Student: The target is phosphoglycerate mutase from Croceibacter: MKYLLILLLAVACKGQSHQSDDTVYYFIRHAEKDRSNSNNSNPHLNAMGKERAQEWKTRLGDKGINAIYITDFNRTRETAAPLATYLNLEPKIYSATDLYSKSFKAETKGQTVLIVGHSNTTPAFVNSILNDTTYKELNDSNNGALFKVTFIDGKPQVSLQQFEDGF

The starting design is a 72-residue minibinder: QNLTKKDRELKEIVFARLGGFLKEHPGEPMDEIALYQAIYEEYKKVQPGVSREEFDKMADKVWMIFMDKNFP

Predicted starting complex, target first:
Amino acid sequence: MKYLLILLLAVACKGQSHQSDDTVYYFIRHAEKDRSNSNNSNPHLNAMGKERAQEWKTRLGDKGINAIYITDFNRTRETAAPLATYLNLEPKIYSATDLYSKSFKAETKGQTVLIVGHSNTTPAFVNSILNDTTYKELNDSNNGALFKVTFIDGKPQVSLQQFEDGF
Amino acid sequence: QNLTKKDRELKEIVFARLGGFLKEHPGEPMDEIALYQAIYEEYKKVQPGVSREEFDKMADKVWMIFMDKNFP
């Protein structure tokens, strides 16, 4: 009987919880993938994508990032790799099918985090934090969007910058 | 890159189950462990002699094909 009441309270608190104001999230899609082989289901970055990954290191290297999350794809891992190496961080894996999970939210509390995703999941992850549908899927050609999520009184604030061509 | 007949049989099951979940439950977390086990049991009905090792090797390839298609 008592454990059932505890479970109900925990569920209710989950639906109303805020994120710490010390938390910052940076969201990007993976850089340009190699599209030359349509049968390759886990492509690496192409030359342009490798250059964009270096540019992300340059743009984000001084932002205080202390955790990096990637999906289990070559393209997301390689997009994060220059920055991860520069910061001496080991990227953590998250599932593209489980965005802003309870465990992700708890693990990242008070952290400054880079999250690398996909043209659909990256805006969807931001929307999950906002609890709305503000951002649409990125165009397939868009590898240069940067979402920054901050919190004021526990409530999310989002800014979006667009970088052209990755240099 | 070359799919065997067995690979195509497994791909059909994977795409039906995972594609069905994504369509019916957009934005909901997927229990990948439970779905993987359900796919294994369903595939054994098609290929009863499949070893777990052979299945895991085919499933790695097919799962990545599905995930790549759905997360550009």

How does it sit?

Tutor: Its third helix lies against target Ser41, Asn42, Phe73 and Arg75, and its tail reaches target His118 and Ser119. Binder Pro29, Met30 and Glu32 meet the target loop from Ser95 to Asp98. All structures and outcomes here are computed predictions, not experimental findings.

Student: What comes of mutating binder Pro29 to Asn, Met67 to Tyr and Asp68 to His?

Tutor: The originals touch target Asp98, Phe73 and Ser41, respectively, and Asp68 forms a salt bridge with target Arg75. Predicted affinity falls steeply, and the binder cannot be placed reliably. Losing the charge pair may contribute, but no mutation is isolated.

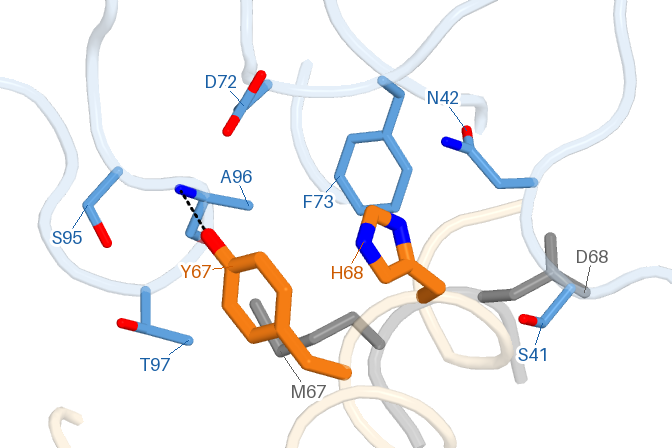
Binder Asp68 to His and Met67 to Tyr, old side chains gray and new ones orange, with target residues including Ser41 and Phe73 in blue. Here and below, any dashes link polar atoms that lie close in one sampled model; some don't hold up in repeat predictions, and the text doesn't count them.

Student: And Met64 to Phe alone?

Tutor: Met64, in the third helix, nestles against target Ser41, Asn42 and Phe73. Predicted affinity is much lower, with no dependable arrangement. A rigid ring probably fits poorly where methionine can bend.

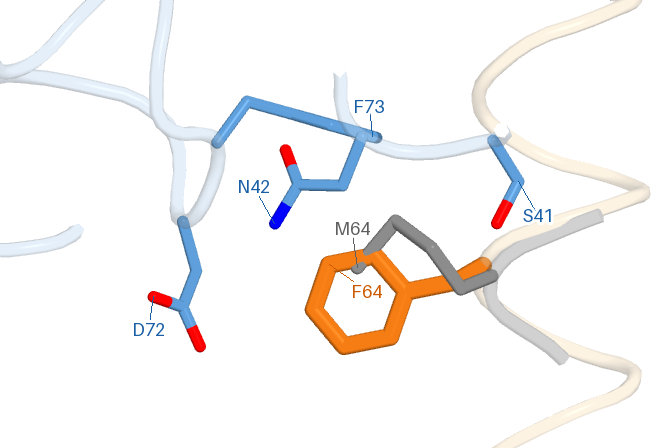
Binder Met64 to Phe, beside target Ser41, Asn42 and Phe73.

Student: What about Asp68 to Val with Asn70 to Phe?

Tutor: Asp68 pairs with target Arg75, and the Asn70 backbone hydrogen-bonds to target Asn120. This design is far inferior by the score, and its placement is uncertain. Valine lacks the charge and suits helices poorly, though the phenylalanine could also be responsible.

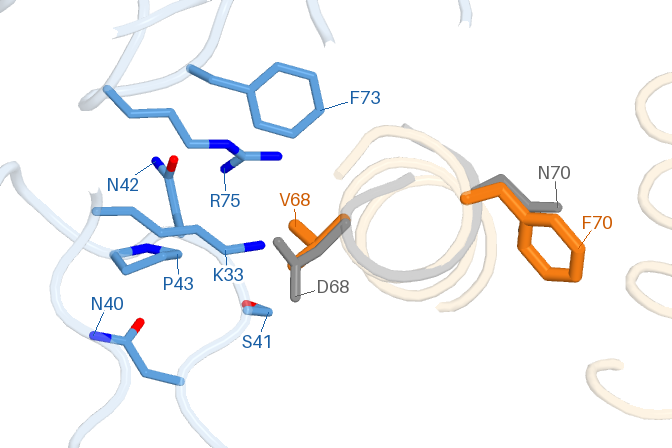
Binder Asp68 to Val and Asn70 to Phe, near target Ser41, Phe73 and Arg75.

Student: Met64 to Ile with Pro72 to Phe?

Tutor: Met64 rests against target Phe73 and its neighbors, while Pro72 ends the binder and bonds through its backbone to target Ser119. Predicted affinity falls sharply, leaving no trustworthy contacts. Either branching in the helix or bulk at the tip might spoil the fit.

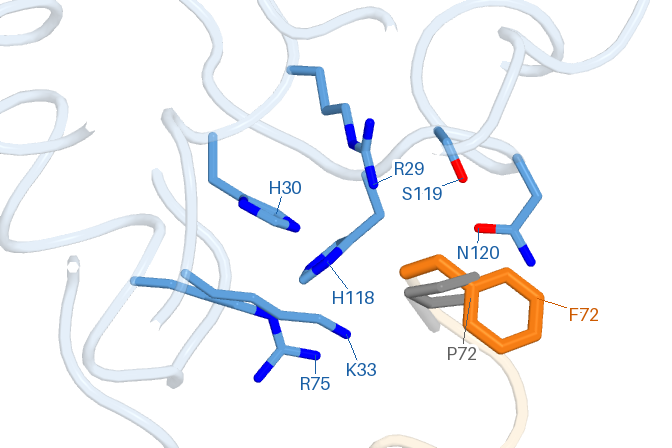
Binder Pro72 to Phe, near target Arg29, His118 and Ser119.

Student: How about Pro29 to Ala, Met30 to Leu and Pro72 to Asn?

Tutor: These loop residues meet target Asp98, Thr97 and Ser119, respectively. Predicted affinity is far lower, and no clear binding mode emerges. Replacing prolines may loosen the loops, but the effects cannot be separated here.

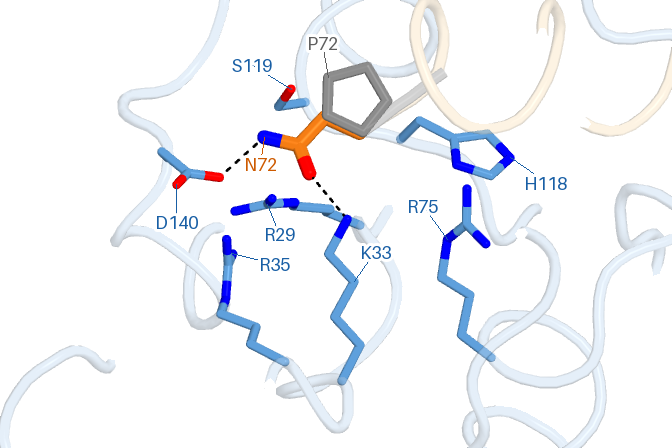
Binder Pro72 to Asn, near target Arg29, Ser119 and Asp140.

Student: Glu24 to Asn, Phe55 to Tyr and Met58 to Leu?

Tutor: Glu24 is in the first helix and the others in the third, none in steady contact with the target. Predicted affinity rises, and this becomes the parent sequence. The replacements make no lasting contact either, and binder Ile65 loses its contact with target Ser41. The contacts do not explain the gain.

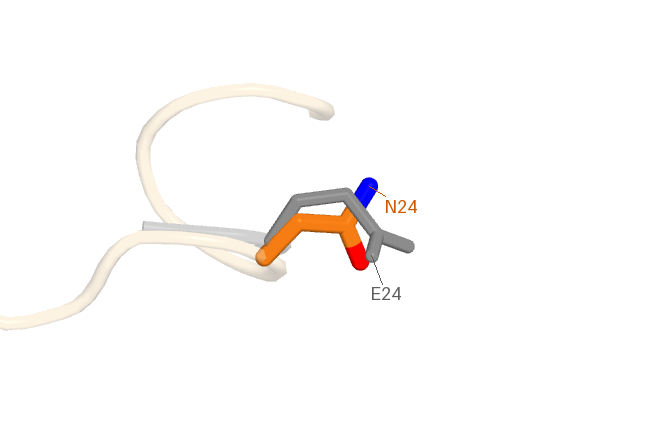
Binder Glu24 to Asn, with no target residue close enough to show.

Student: On that parent, what do Asp7 to Glu and Gln47 to Arg do?

Tutor: Asp7, in the first helix, and Gln47, in a loop, have no regular target partner. Predicted affinity is higher, so both mutations are kept. Neither adds a stable contact. Glutamate favors helices more than aspartate does, which might steady the fold, but either mutation could account for the gain.

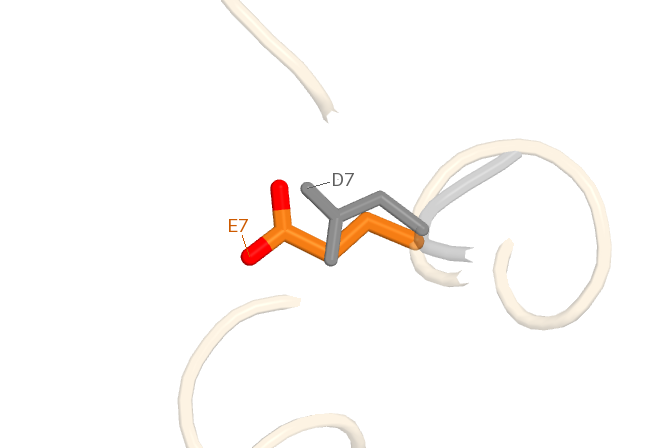
Binder Asp7 to Glu, with no target residue nearby.

Student: And Phe71 to Leu?

Tutor: In the parent sequence, this tail residue lies against target Ala96, Thr97, His118 and Thr121, with backbone hydrogen bonds to target Arg75 and His118. Predicted affinity falls a long way. Leucine keeps those bonds and touches target Phe73, Ala96 and His118, but loses Thr97 and Thr121. The broader aromatic ring probably fills this site better.

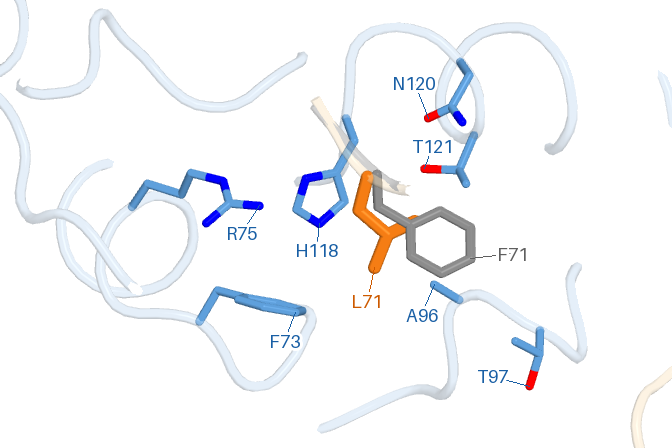
Binder Phe71 to Leu, among target Phe73, Ala96, Thr97, His118 and Thr121.

Student: What happens with Leu35 to Gln?

Tutor: Leu35, in the second helix, makes no persistent target contact. The design is superior by the score and becomes the parent sequence. Glutamine makes none either, so any benefit of a polar side chain here is presumably indirect.

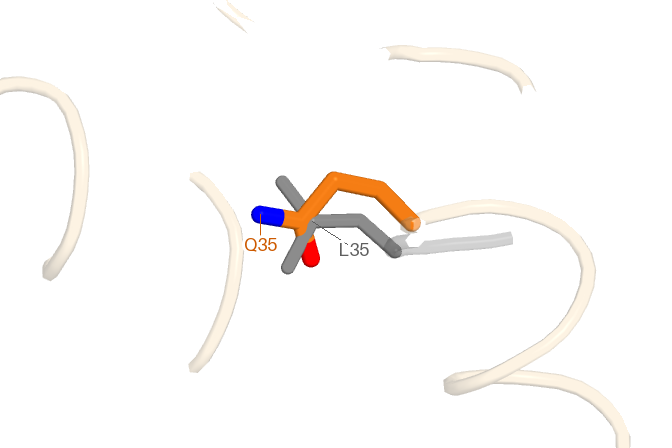
Binder Leu35 to Gln, with no target residue in view.

Student: Suppose Gln1 to Arg accompanies Phe71 to Leu?

Tutor: Gln1 only grazes target Asn39, while Phe71 occupies its site by target His118. Predicted affinity is much lower. Arg1 brushes target Ser38 and Asn39, and binder Pro72 gains contact with target Asn120, but Leu71 again misses target Thr97 and Thr121. The extra contacts apparently cannot replace the ring.

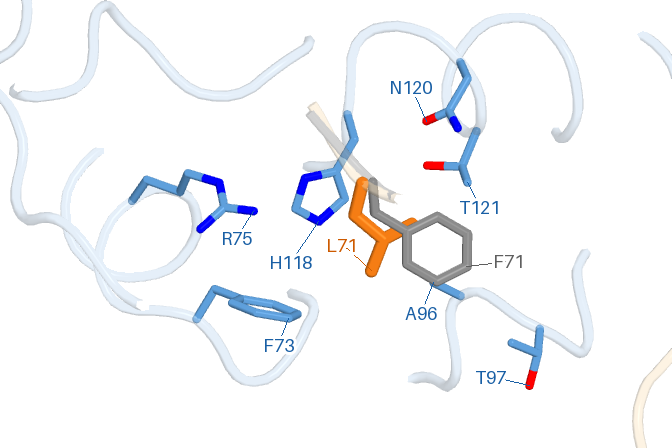
Binder Phe71 to Leu, with target Thr97, His118, Asn120 and Thr121.

Student: Met30 to Ser, Met64 to Gly and Asn70 to Arg?

Tutor: Met30 holds target Thr97 through packing and a backbone hydrogen bond, Met64 covers target Ser41, Asn42 and Phe73, and Asn70 bonds to target Asn120. By the score, this is far inferior. Ser30 lets go, Gly64 just skims target Ser41, and Arg70 keeps the backbone bond. The binder shifts: its Pro29 and Glu32 lose their partners, while its Gln1 reaches target Asn37 and its Leu3 and Lys11 reach target Asn39. Removing both methionines likely takes away packing that holds it in place.

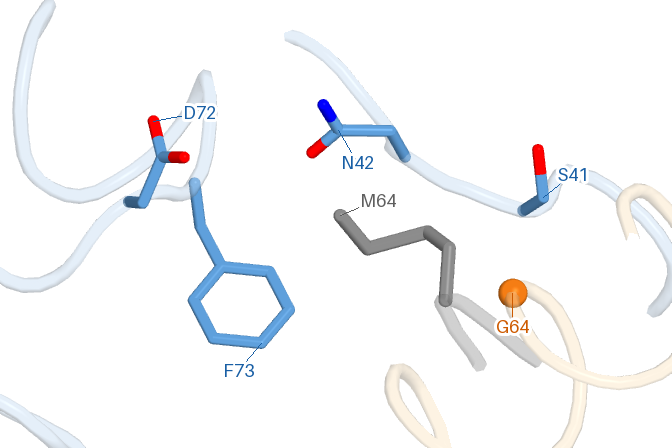
Binder Met64 to Gly, beside target Ser41, Asn42 and Phe73.

Student: What does Pro72 to Val do alone?

Tutor: Pro72 makes backbone hydrogen bonds with target Ser119. Predicted affinity falls heavily. Yet valine keeps that bonding and adds a backbone bond to target Arg29, so the contacts offer no explanation. Proline's rigidity may help hold the tail in shape.

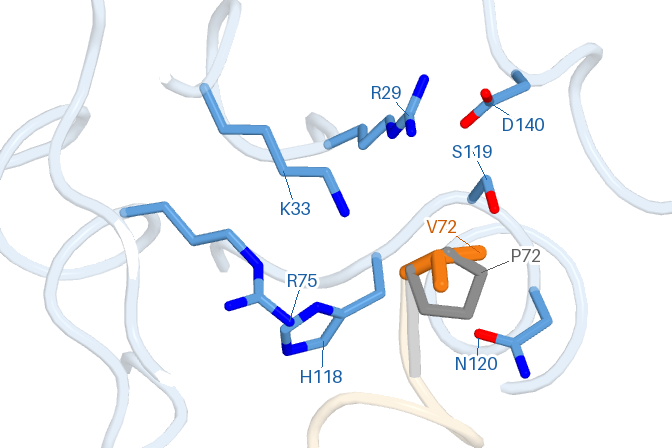
Binder Pro72 to Val, near target Arg29, Ser119 and Asn120.

Student: Glu28 to Asp with Glu32 to Ala?

Tutor: Glu28, in a loop, lightly touches target Thr97, and Glu32, in the second helix, hydrogen-bonds to target Ser95 and Thr97. The pair gives far lower predicted affinity. Asp28 retains the light touch, but alanine's methyl group cannot make those bonds, so it is the likelier cause.

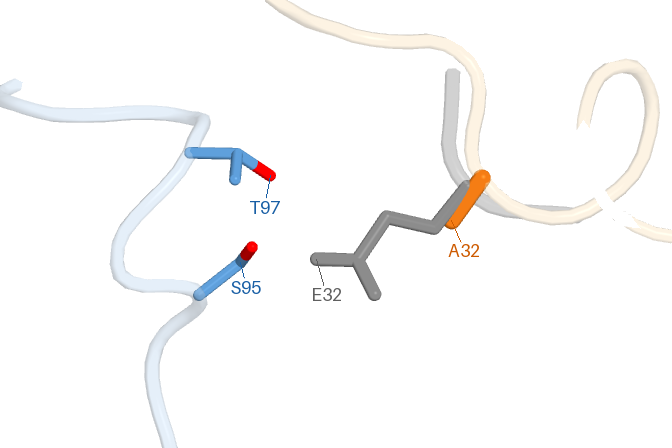
Binder Glu32 to Ala, facing target Ser95 and Thr97.

Student: How do Met30 to Glu, Met64 to Tyr and Met67 to Tyr fare?

Tutor: Together these methionines cover target Ser41, Asn42, Phe73 and Thr97. The design is greatly inferior by the score, with no credible placement. The rings may crowd the helix face, and glutamate may be repelled by target Asp98.

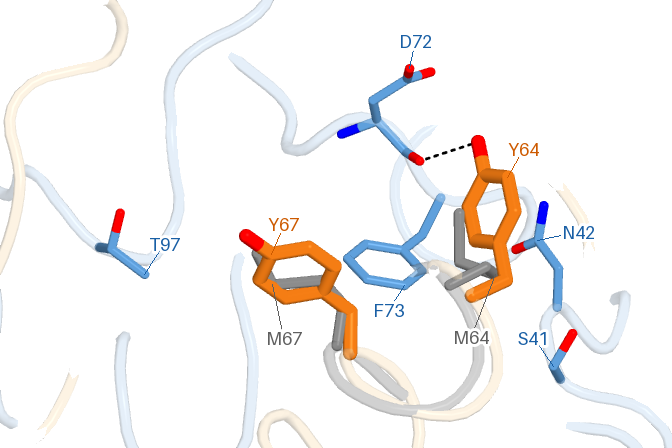
Binder Met64 to Tyr and Met67 to Tyr, near target Ser41, Phe73 and Thr97.

Student: Asp68 to Ser with Pro72 to Gln?

Tutor: Asp68 touches target Ser41 and pairs with target Arg75, while Pro72 bonds to target Ser119. Predicted affinity falls markedly, and the complex is too uncertain to read. Loss of the charge, the rigid tip or both could explain it.

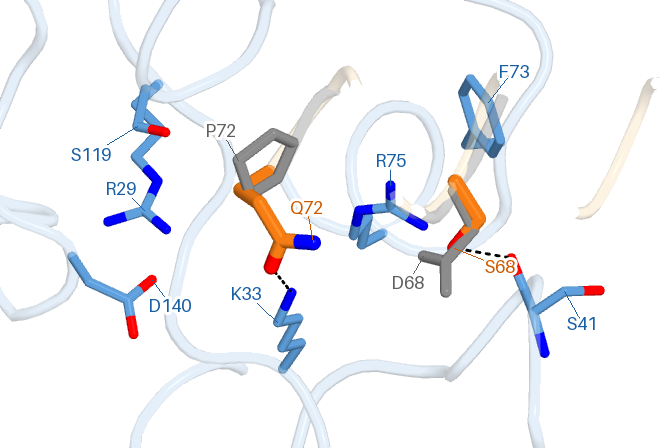
Binder Pro72 to Gln and Asp68 to Ser, near target Ser41, Arg75 and Ser119.

Student: And Pro29 to Ala by itself?

Tutor: Pro29 leans on target Asp98. Predicted affinity is essentially unchanged, and the parent sequence stays. Alanine makes the same contact, which suggests that the earlier design containing this mutation suffered from Met30 to Leu, Pro72 to Asn or both.

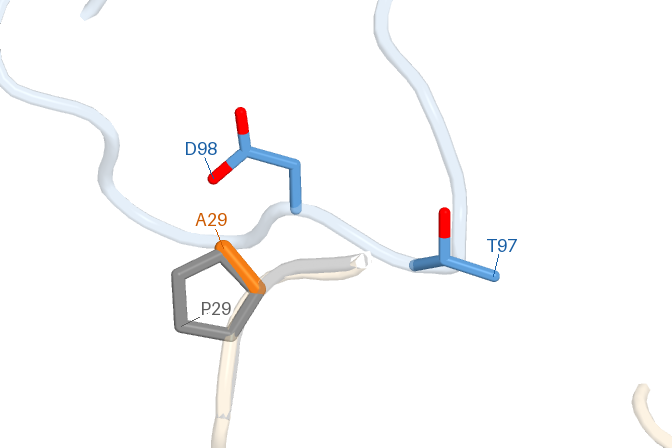
Binder Pro29 to Ala, beside target Thr97 and Asp98.

Student: Which design is best overall?

Tutor: The one carrying Asp7 to Glu, Glu24 to Asn, Leu35 to Gln, Gln47 to Arg, Phe55 to Tyr and Met58 to Leu: QNLTKKERELKEIVFARLGGFLKNHPGEPMDEIAQYQAIYEEYKKVRPGVSREEYDKLADKVWMIFMDKNFP

Its predicted affinity is far higher than the starting design's, and its interface is confidently modelled, with binder Ile65 again touching target Ser41.

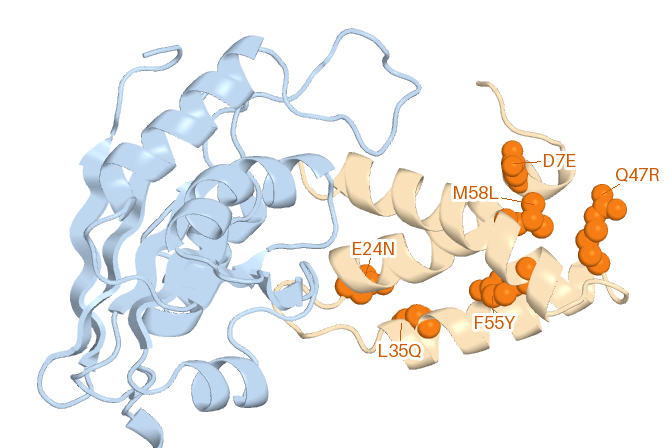
The final complex, target pale blue and binder pale orange, with side chains that differ from the start as orange spheres.

Student: So what does this target want from a binder?

Tutor: The predictions favor keeping the interface residues and refining positions outside it, where all the gains arise. Single mutations give the clearest support to three binder residues: flexible Met64 against target Ser41, Asn42 and Phe73, aromatic Phe71 reaching target Thr97 and Thr121, and rigid Pro72 at target Ser119.

Combined mutations suggest, less firmly, keeping acidic Asp68 for target Arg75, hydrogen-bonding Glu32 for target Ser95 and Thr97, and pliable, hydrophobic Met30 and Met67 against target Thr97 and Phe73. Binder Pro29 tolerates alanine. The predictions disfavor rings in place of binder Met64, shrinking Phe71 to leucine, replacing Pro72, and designs that remove the carboxylate of Glu32 or Asp68.